Substitutions in a nanobody against the calponin-homology domain of protein Hook

The nanobody covers a largely helical surface on the calponin-homology domain of Hook, where aromatic and aliphatic side chains lie among polar groups and exposed backbone. All structures and binding changes described here are computed predictions, not measurements.

Target sequence: NGMYYSLLEWFKTLNLNAPHANAEELADGVALAQALNQFAPESFSDSWLSKIKSSAAGSNWRLRMSNLKKVVEGVYEYYSDVLNYTLQHDFVKPDVQAIAEKCDLTELERLLQLVLGCA

Starting nanobody: QLQLVESGGGLVQAGGSLRLSCTASGFGFTMGWFRQGPGKEREFVASIRWSLGIVNYADSVKGRFTISRDNAKNTLYLQMNSLKSEDTAVYYCAASGSPSLRGLGRPGSYDYWGKGTRVTVSS

This is the structural model for those sequences.
């Protein structure tokens, strides 16, 4: 995963409440959502952030997947509405189930690229 | 330190084509092409995000120019078709060390620049 570690090192410089130092810590979507809230609070409001389940720890990967779906949905809307870019044509959508179940680095890299594009 | 070297510029007749290349010595999250015509300020031409394939074009070049990237060769390309005299400029390769997609039409969003390659389109 050639770009994943460069993106993670950039992400680690952010001052976020949730742990965000490795793939396991990012897989529940909490830190990613907090980053979006910092980057663009008009689009990712505190109300939006409050819908992310901060207790998505342990073996409950479906709760982590639910968080990640909300993150992806929000990012797609941001790209369309704010960046004027429609991601559907030539972009492989991140497989949030693979991230939630097994911390798949290829899919996490895809998601991290989208999230950091909002910075 | 990232070094960018452009090549492929030259003289071409209106309606013709050129392909510009930019070889990079390192990594940039976003790569772009800018140009500066005689007596004009540097203007955005195109940008491409590493591996995502997200591309943007200035309206004046849409449908005529195509930006692409060969990651194995660490090389950025600009295919320029249907060239017009207005395309005459020095073309610069640029790279950003930030993963942000905001402000990519602004030269200030790019940290590294090549020295440029001259394109002259004769009528």
């Amino acid at each position: 995963n050639g770009m994943y570690y460069s993106l993670l090192e950039w992400f680690k410089t952010l001052n976020l409440n949730a742990p965000h130092a490795n793939a396991e810590e990012l897989a529940d979507g909490v830190a990613l959502a907090q980053a979006l809230n910092q980057f663009a609070p008009e689009s990712f409001s505190d109300s939006w952030l409050s819908k992310i389940k901060s207790s998505a720890a342990g073996s409950n990967w479906r709760l982590r997947m639910s968080n990640l779906k909300k993150v992806v949905e929000g990012v797609y809307e941001y790209y369309s509405d704010v960046l004027n870019y429609t991601l559907q044509h030539d972009f492989v959508k991140p497989d949030v189930q693979a991230i939630a179940e097994k911390c798949d680095l290829t899919e996490l890299e895809r998601l991290l690229q989208l999230v950091l594009g909002c910075a | 330190q990232l070094q960018l070297v452009e090549s492929g510029g030259g003289l071409v007749q209106a309606g013709g084509s050129l392909r510009l290349s930019c070889t990079a010595s390192g990594f940039g999250f976003t790569m772009g092409w800018f140009r500066q015509g005689p007596g004009k300020e540097r203007e955005f031409v195109a940008s491409i995000r590493w591996s995502l394939g997200i591309v943007n074009y200035a309206d004046s070049v849409k449908g005529r120019f195509t930006i692409s990237r060969d990651n194995a060769k660490n090389t950025l390309y600009l295919q320029m078709n249907s060239l017009k005299s207005e395309d005459t400029a020095v073309y610069y390769c640029a790279a950003s060390g930030s993963p942000s997609l905001r402000g990519l039409g602004r030269p200030g969003s790019y940290d590294y620049w090549g020295k440029g390659t001259r394109v002259t389109v004769s009528s």

Numbering is sequential along each chain, without an antibody scheme. Initially, binder Phe27, Phe29 and Trp50 gather around target Met3, binder residues 49 to 54 span target Gln113 and Tyr85, and binder residues 99 to 102 meet the domain's C-terminal end. Each step modifies the incumbent, the best binder so far.

In step 1, Arg49→Ile + Ser51→Asp + Gly97→Leu appears detrimental to predicted binding. Positions 49 and 51 lose their hydrogen bonds to target Gln113, and Leu97 finds no steady partner. Asp51 lies near target Glu109, so charge repulsion may contribute.

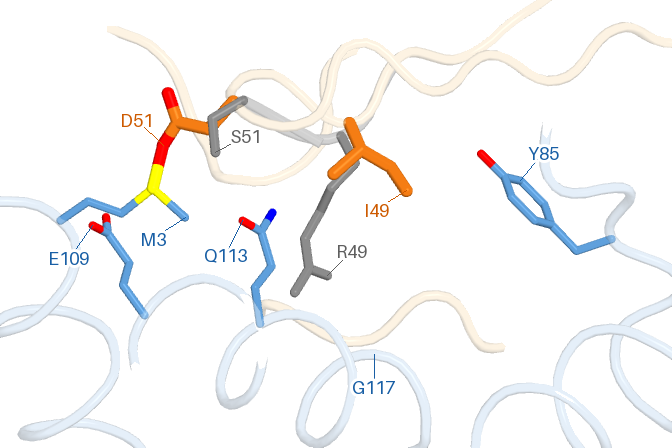
Ser51→Asp and Arg49→Ile near target Glu109 and Gln113, with old side chains gray, new ones orange and target residues blue. Throughout, dashed lines are the polar contacts of just the one model drawn; some don't hold up in repeat predictions, and the text doesn't count them.

In step 2, the modelled interaction with the Arg49→Lys + Leu101→Tyr variant suffers greatly, and no reliable pose emerges. Binder Leu101 normally nestles against target Tyr79 and Leu83 and forms a backbone hydrogen bond with target Gly117. Tyrosine may be too bulky there.

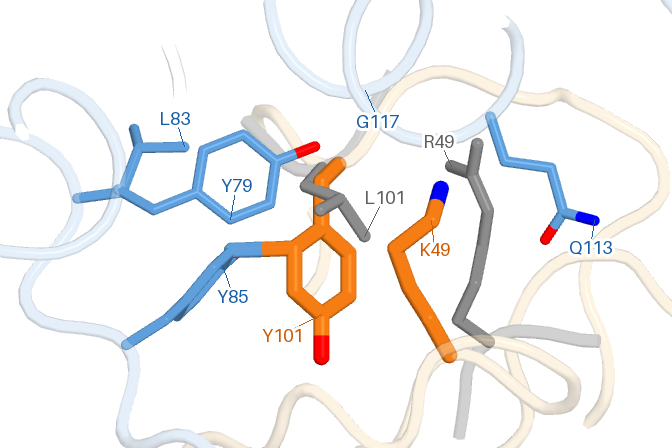
Leu101→Tyr and Arg49→Lys with target Tyr79, Leu83 and Gln113.

For Arg49→His + Ile54→Thr, step 3 computes essentially unaltered binding. His49 bonds to the side chain of target Gln113 instead of its backbone, while binder Ser51 loses its own bond there. Thr54 trades packing against target Tyr79 and Leu87 for a hydrogen bond to Tyr85. These exchanges may cancel, and the incumbent stays.

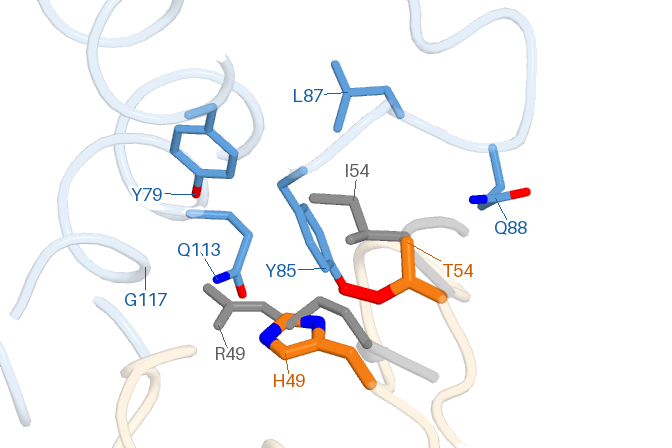
Ile54→Thr and Arg49→His with target Tyr85, Leu87 and Gln113.

Bearing Ser100→Pro + Arg102→Asp in step 4, the nanobody is predicted to bind far less strongly and cannot be placed with confidence. Both original residues bond to the backbone of target Ala119. Proline lacks a hydrogen-bond donor and aspartate reverses the charge, so either could disrupt this anchorage.

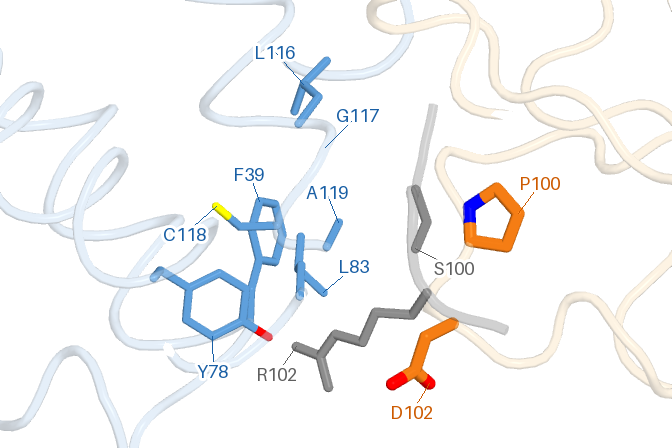
Arg102→Asp and Ser100→Pro with target Phe39, Tyr78 and Ala119.

In step 5, Arg102→His appears beneficial to predicted binding and is carried forward. Histidine gives up arginine's bonds to the target backbone at Phe39 and Ala119, but keeps the bond to target Tyr78 and packs against Tyr78 and Leu83. A compact polar ring seems to suit this partly hydrophobic patch.

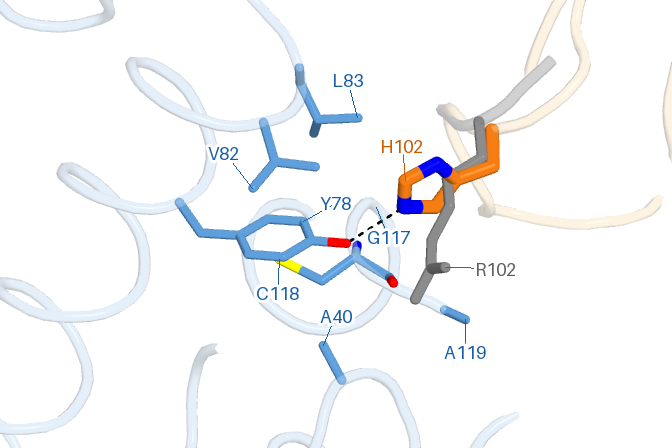
Arg102→His beside target Tyr78, Val82 and Leu83.

In step 6, the modelled interaction with the Arg49→Asn variant is essentially unaffected, and the incumbent stands. Asn49 only grazes target Gln113, and binder Ser51 switches from hydrogen bonding to packing there. Arginine's bond to that residue's backbone therefore looks dispensable.

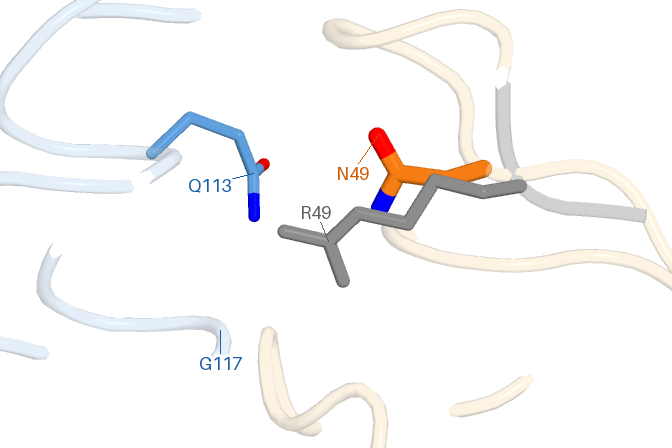
Arg49→Asn near target Gln113 and Gly117.

For Ser51→Tyr + Ser98→Tyr + Ser100→Trp, step 7 computes much weaker binding, without a dependable pose. The serines lie against target Gln113, Trp10 and Ala119, respectively. Large aromatic rings may crowd these sites, although no single substitution can be blamed.

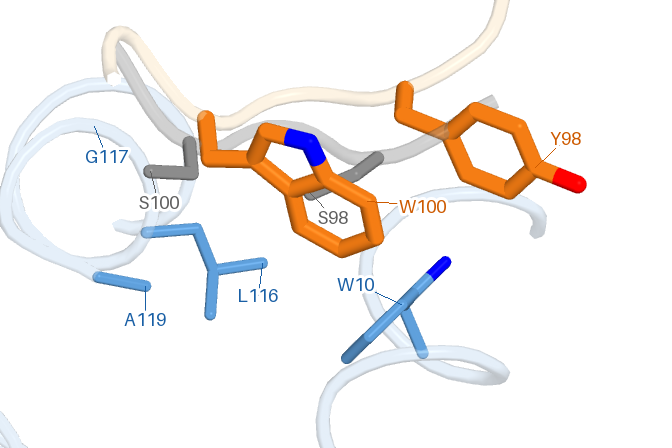
Ser100→Trp and Ser98→Tyr with target Trp10 and Ala119.

Bearing Arg49→Glu + Ile54→Arg + His102→Ala in step 8, the nanobody is expected to bind about as strongly, so the incumbent remains. Glu49 loses the bond to target Gln113, Arg54 still rests on target Tyr85, and Ala102 loses histidine's contacts. The pose shifts, bringing binder Trp50 against target Leu7, Gln113 and Leu116, which may compensate.

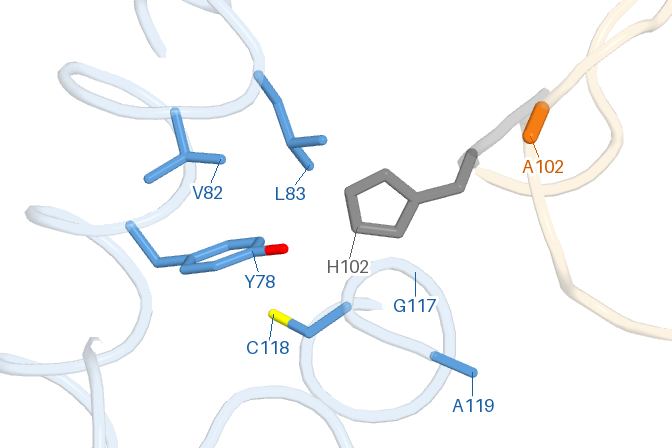
His102→Ala beside target Tyr78 and Leu83.

In step 9, Ser98→Ile + Leu101→His appears severely detrimental to predicted binding, leaving the pose uncertain. Ser98 only brushes target Trp10, whereas Leu101 occupies the hydrophobic site at target Tyr79 and Leu83. As in step 2, losing leucine is the likelier cause, though neither step isolates it.

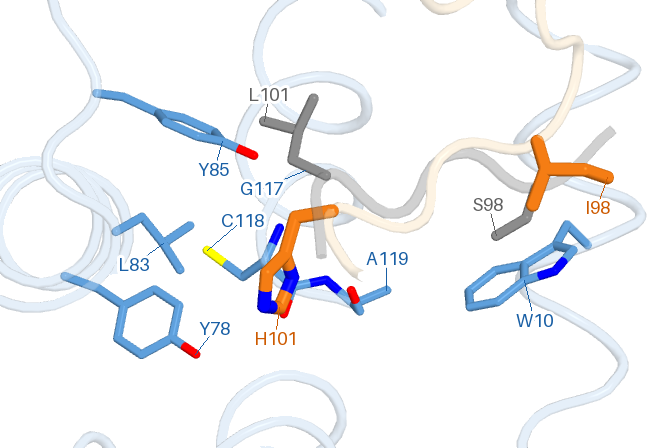
Leu101→His and Ser98→Ile with target Trp10, Leu83 and Gly117.

In step 10, the modelled interaction with the Arg49→Ile + Pro107→Ala variant benefits, and both substitutions are kept. Ile49 replaces a hydrogen bond with packing against target Gln113, and binder Ser51 redirects its hydrogen bond to target Glu109. Packing lapses between binder Ile54 and target Tyr85, and between binder Leu101 and target Leu83. Position 107 has no persistent contact before or after, but could act through loop shape, so credit cannot be assigned.

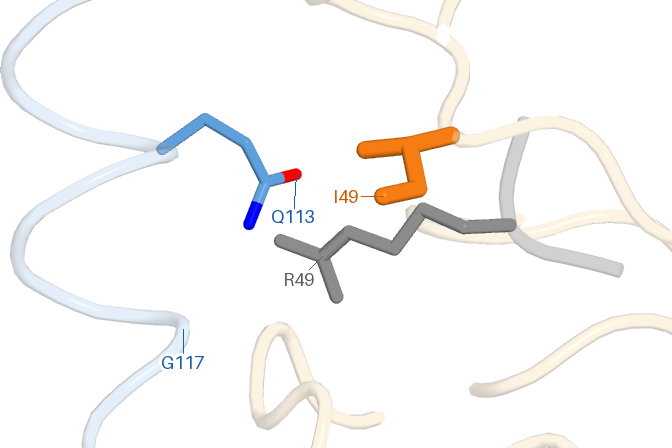
Arg49→Ile near target Gln113 and Gly117.

For Ile54→Val + Ser98→Gly + Arg106→Leu, step 11 computes little change in binding, and the variant is not retained. Valine rests on target Phe91, as isoleucine now does. Position 98 still skims target Trp10, and position 106 has no regular partner in either form.

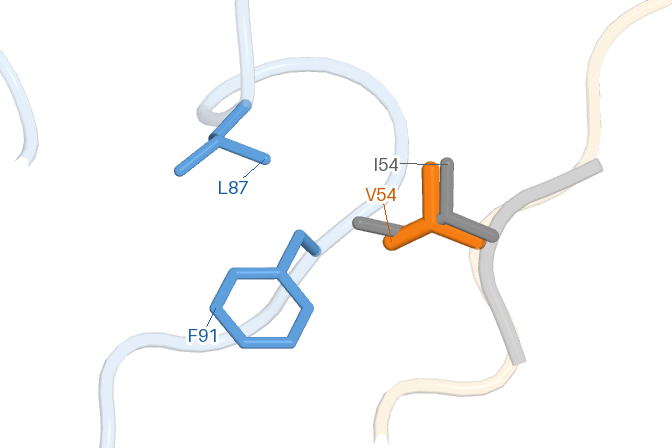
Ile54→Val beside target Leu87 and Phe91.

Bearing Phe29→Arg + Ser51→Arg + His102→Ile in step 12, the nanobody is predicted to bind far less strongly, in a different pose. Position 29 leaves target Met3, Ser6 and Leu7 for the Gly117 backbone, Arg51 has no stable contact, and Ile102 lands on target Phe91, Gln113 and Leu114. Removing several anchors together probably undoes the original arrangement.

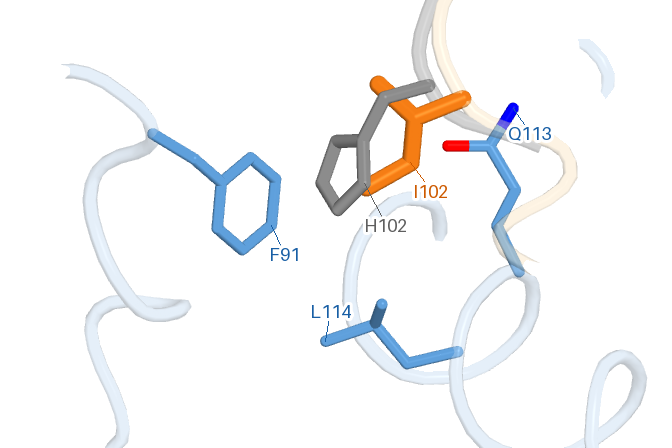
His102→Ile with target Phe91, Gln113 and Leu114, the old binder overlaid on the new pose.

In step 13, Phe29→Ser + Ser51→Ile + Ser98→Ile appears highly detrimental to predicted binding, with no trustworthy pose. Serine presumably cannot replace phenylalanine's packing on target Met3 and Leu7, and Ile51 lacks the hydroxyl that bonds to target Glu109.

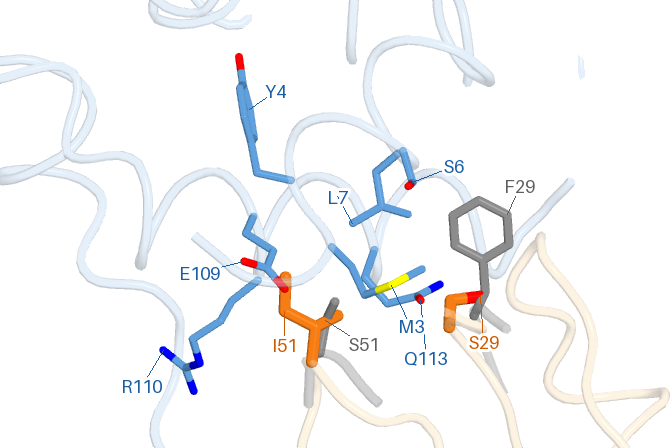
Ser51→Ile and Phe29→Ser with target Met3, Leu7 and Glu109, the variant overlaid on the earlier pose.

In step 14, the modelled interaction with the Ile54→Val + His102→Phe variant suffers greatly. The pose shifts, taking Val54 from target Phe91 to Tyr79 and Tyr85. Phe102 rests on target Ala119, without histidine's hydrogen bonds to target Tyr78 and the Cys118 backbone. Because Val54 is tolerated in step 11, phenylalanine is the likelier cause. Lost bonds alone may not explain this, given the alanine in step 8, so nonpolar bulk may matter.

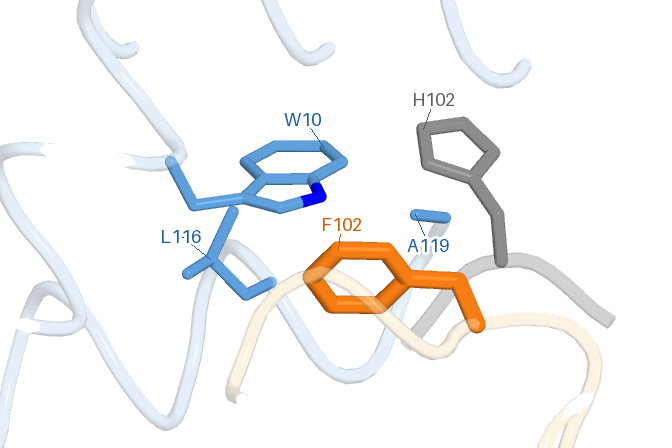
His102→Phe with target Trp10, Leu116 and Ala119, the old binder overlaid on the new pose.

For Phe29→Tyr + Ile49→Thr + His102→Arg, step 15 computes weaker binding. Tyr29 retains only target Met3, Thr49 leaves target Gln113, and binder Ser51 loses target Glu109. Arg102 bonds to target Tyr78 and nearby backbone but lacks histidine's packing on Tyr78 and Leu83, consistent with step 5.

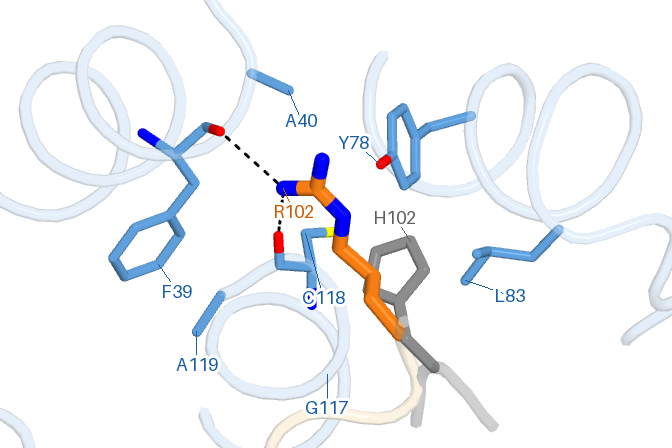
His102→Arg with target Phe39, Tyr78 and Cys118.

Bearing Thr30→Val + Ile54→Asp + Ser98→Gly in step 16, the nanobody is predicted to bind more strongly and becomes the incumbent. Asp54 leaves target Phe91 to pack along target Tyr85, Leu87 and Gln88, hydrogen bonding to Tyr85 and the Gln88 backbone. Binder Ile49 and Leu104 also gain contact with Tyr85. Positions 30 and 98 make little or no contact either way, so aspartate's fit to this loop's donors is the probable, though unisolated, explanation.

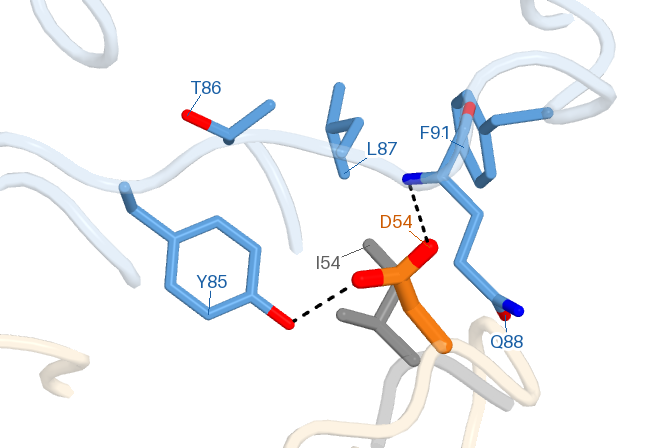
Ile54→Asp beside target Tyr85, Leu87 and Gln88.

The best design overall carries Thr30→Val + Arg49→Ile + Ile54→Asp + Ser98→Gly + Arg102→His + Pro107→Ala. Its interface is confidently modelled, and its predicted binding is far better than that of the starting nanobody.

Final sequence: QLQLVESGGGLVQAGGSLRLSCTASGFGFVMGWFRQGPGKEREFVASIIWSLGDVNYADSVKGRFTISRDNAKNTLYLQMNSLKSEDTAVYYCAASGGPSLHGLGRAGSYDYWGKGTRVTVSS

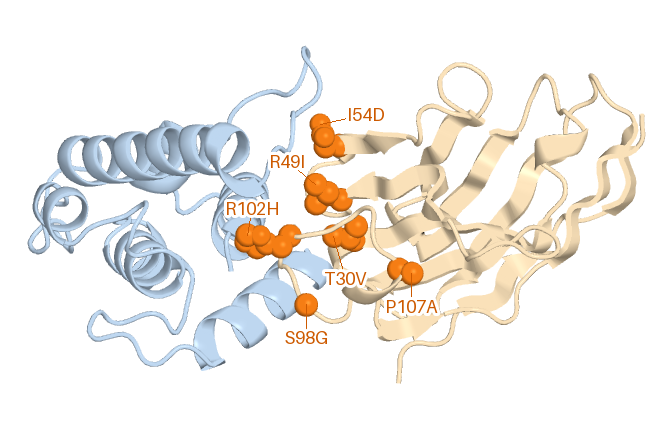
The final complex, with the target pale blue, the binder pale orange and side chains that differ from the start as orange spheres.

Against this target, the predictions favor hydrophobic anchors flanked by compact hydrogen-bonding side chains. The anchors are binder Phe29 on target Met3 and Leu7, and binder Leu101 on target Tyr79 and Gly117. Binder Leu52 and Pro99, never varied, add packing on target Phe91 and Trp10, respectively. The favored polar residues are Ser51 for target Glu109, Asp54 for the target's Tyr85 to Gln88 loop, Ser100 for the target's Ala119 backbone and His102 for target Tyr78. Binder position 49 tolerates several side chains, with isoleucine in the best design.

The predictions disfavor replacing binder Phe29, placing rings at 101, putting charged or bulky residues at 51, proline or tryptophan at 100, and aspartate or large nonpolar residues at 102. These cautions all rest on combined substitutions, so they are less certain than the isolated preference for histidine over arginine at 102.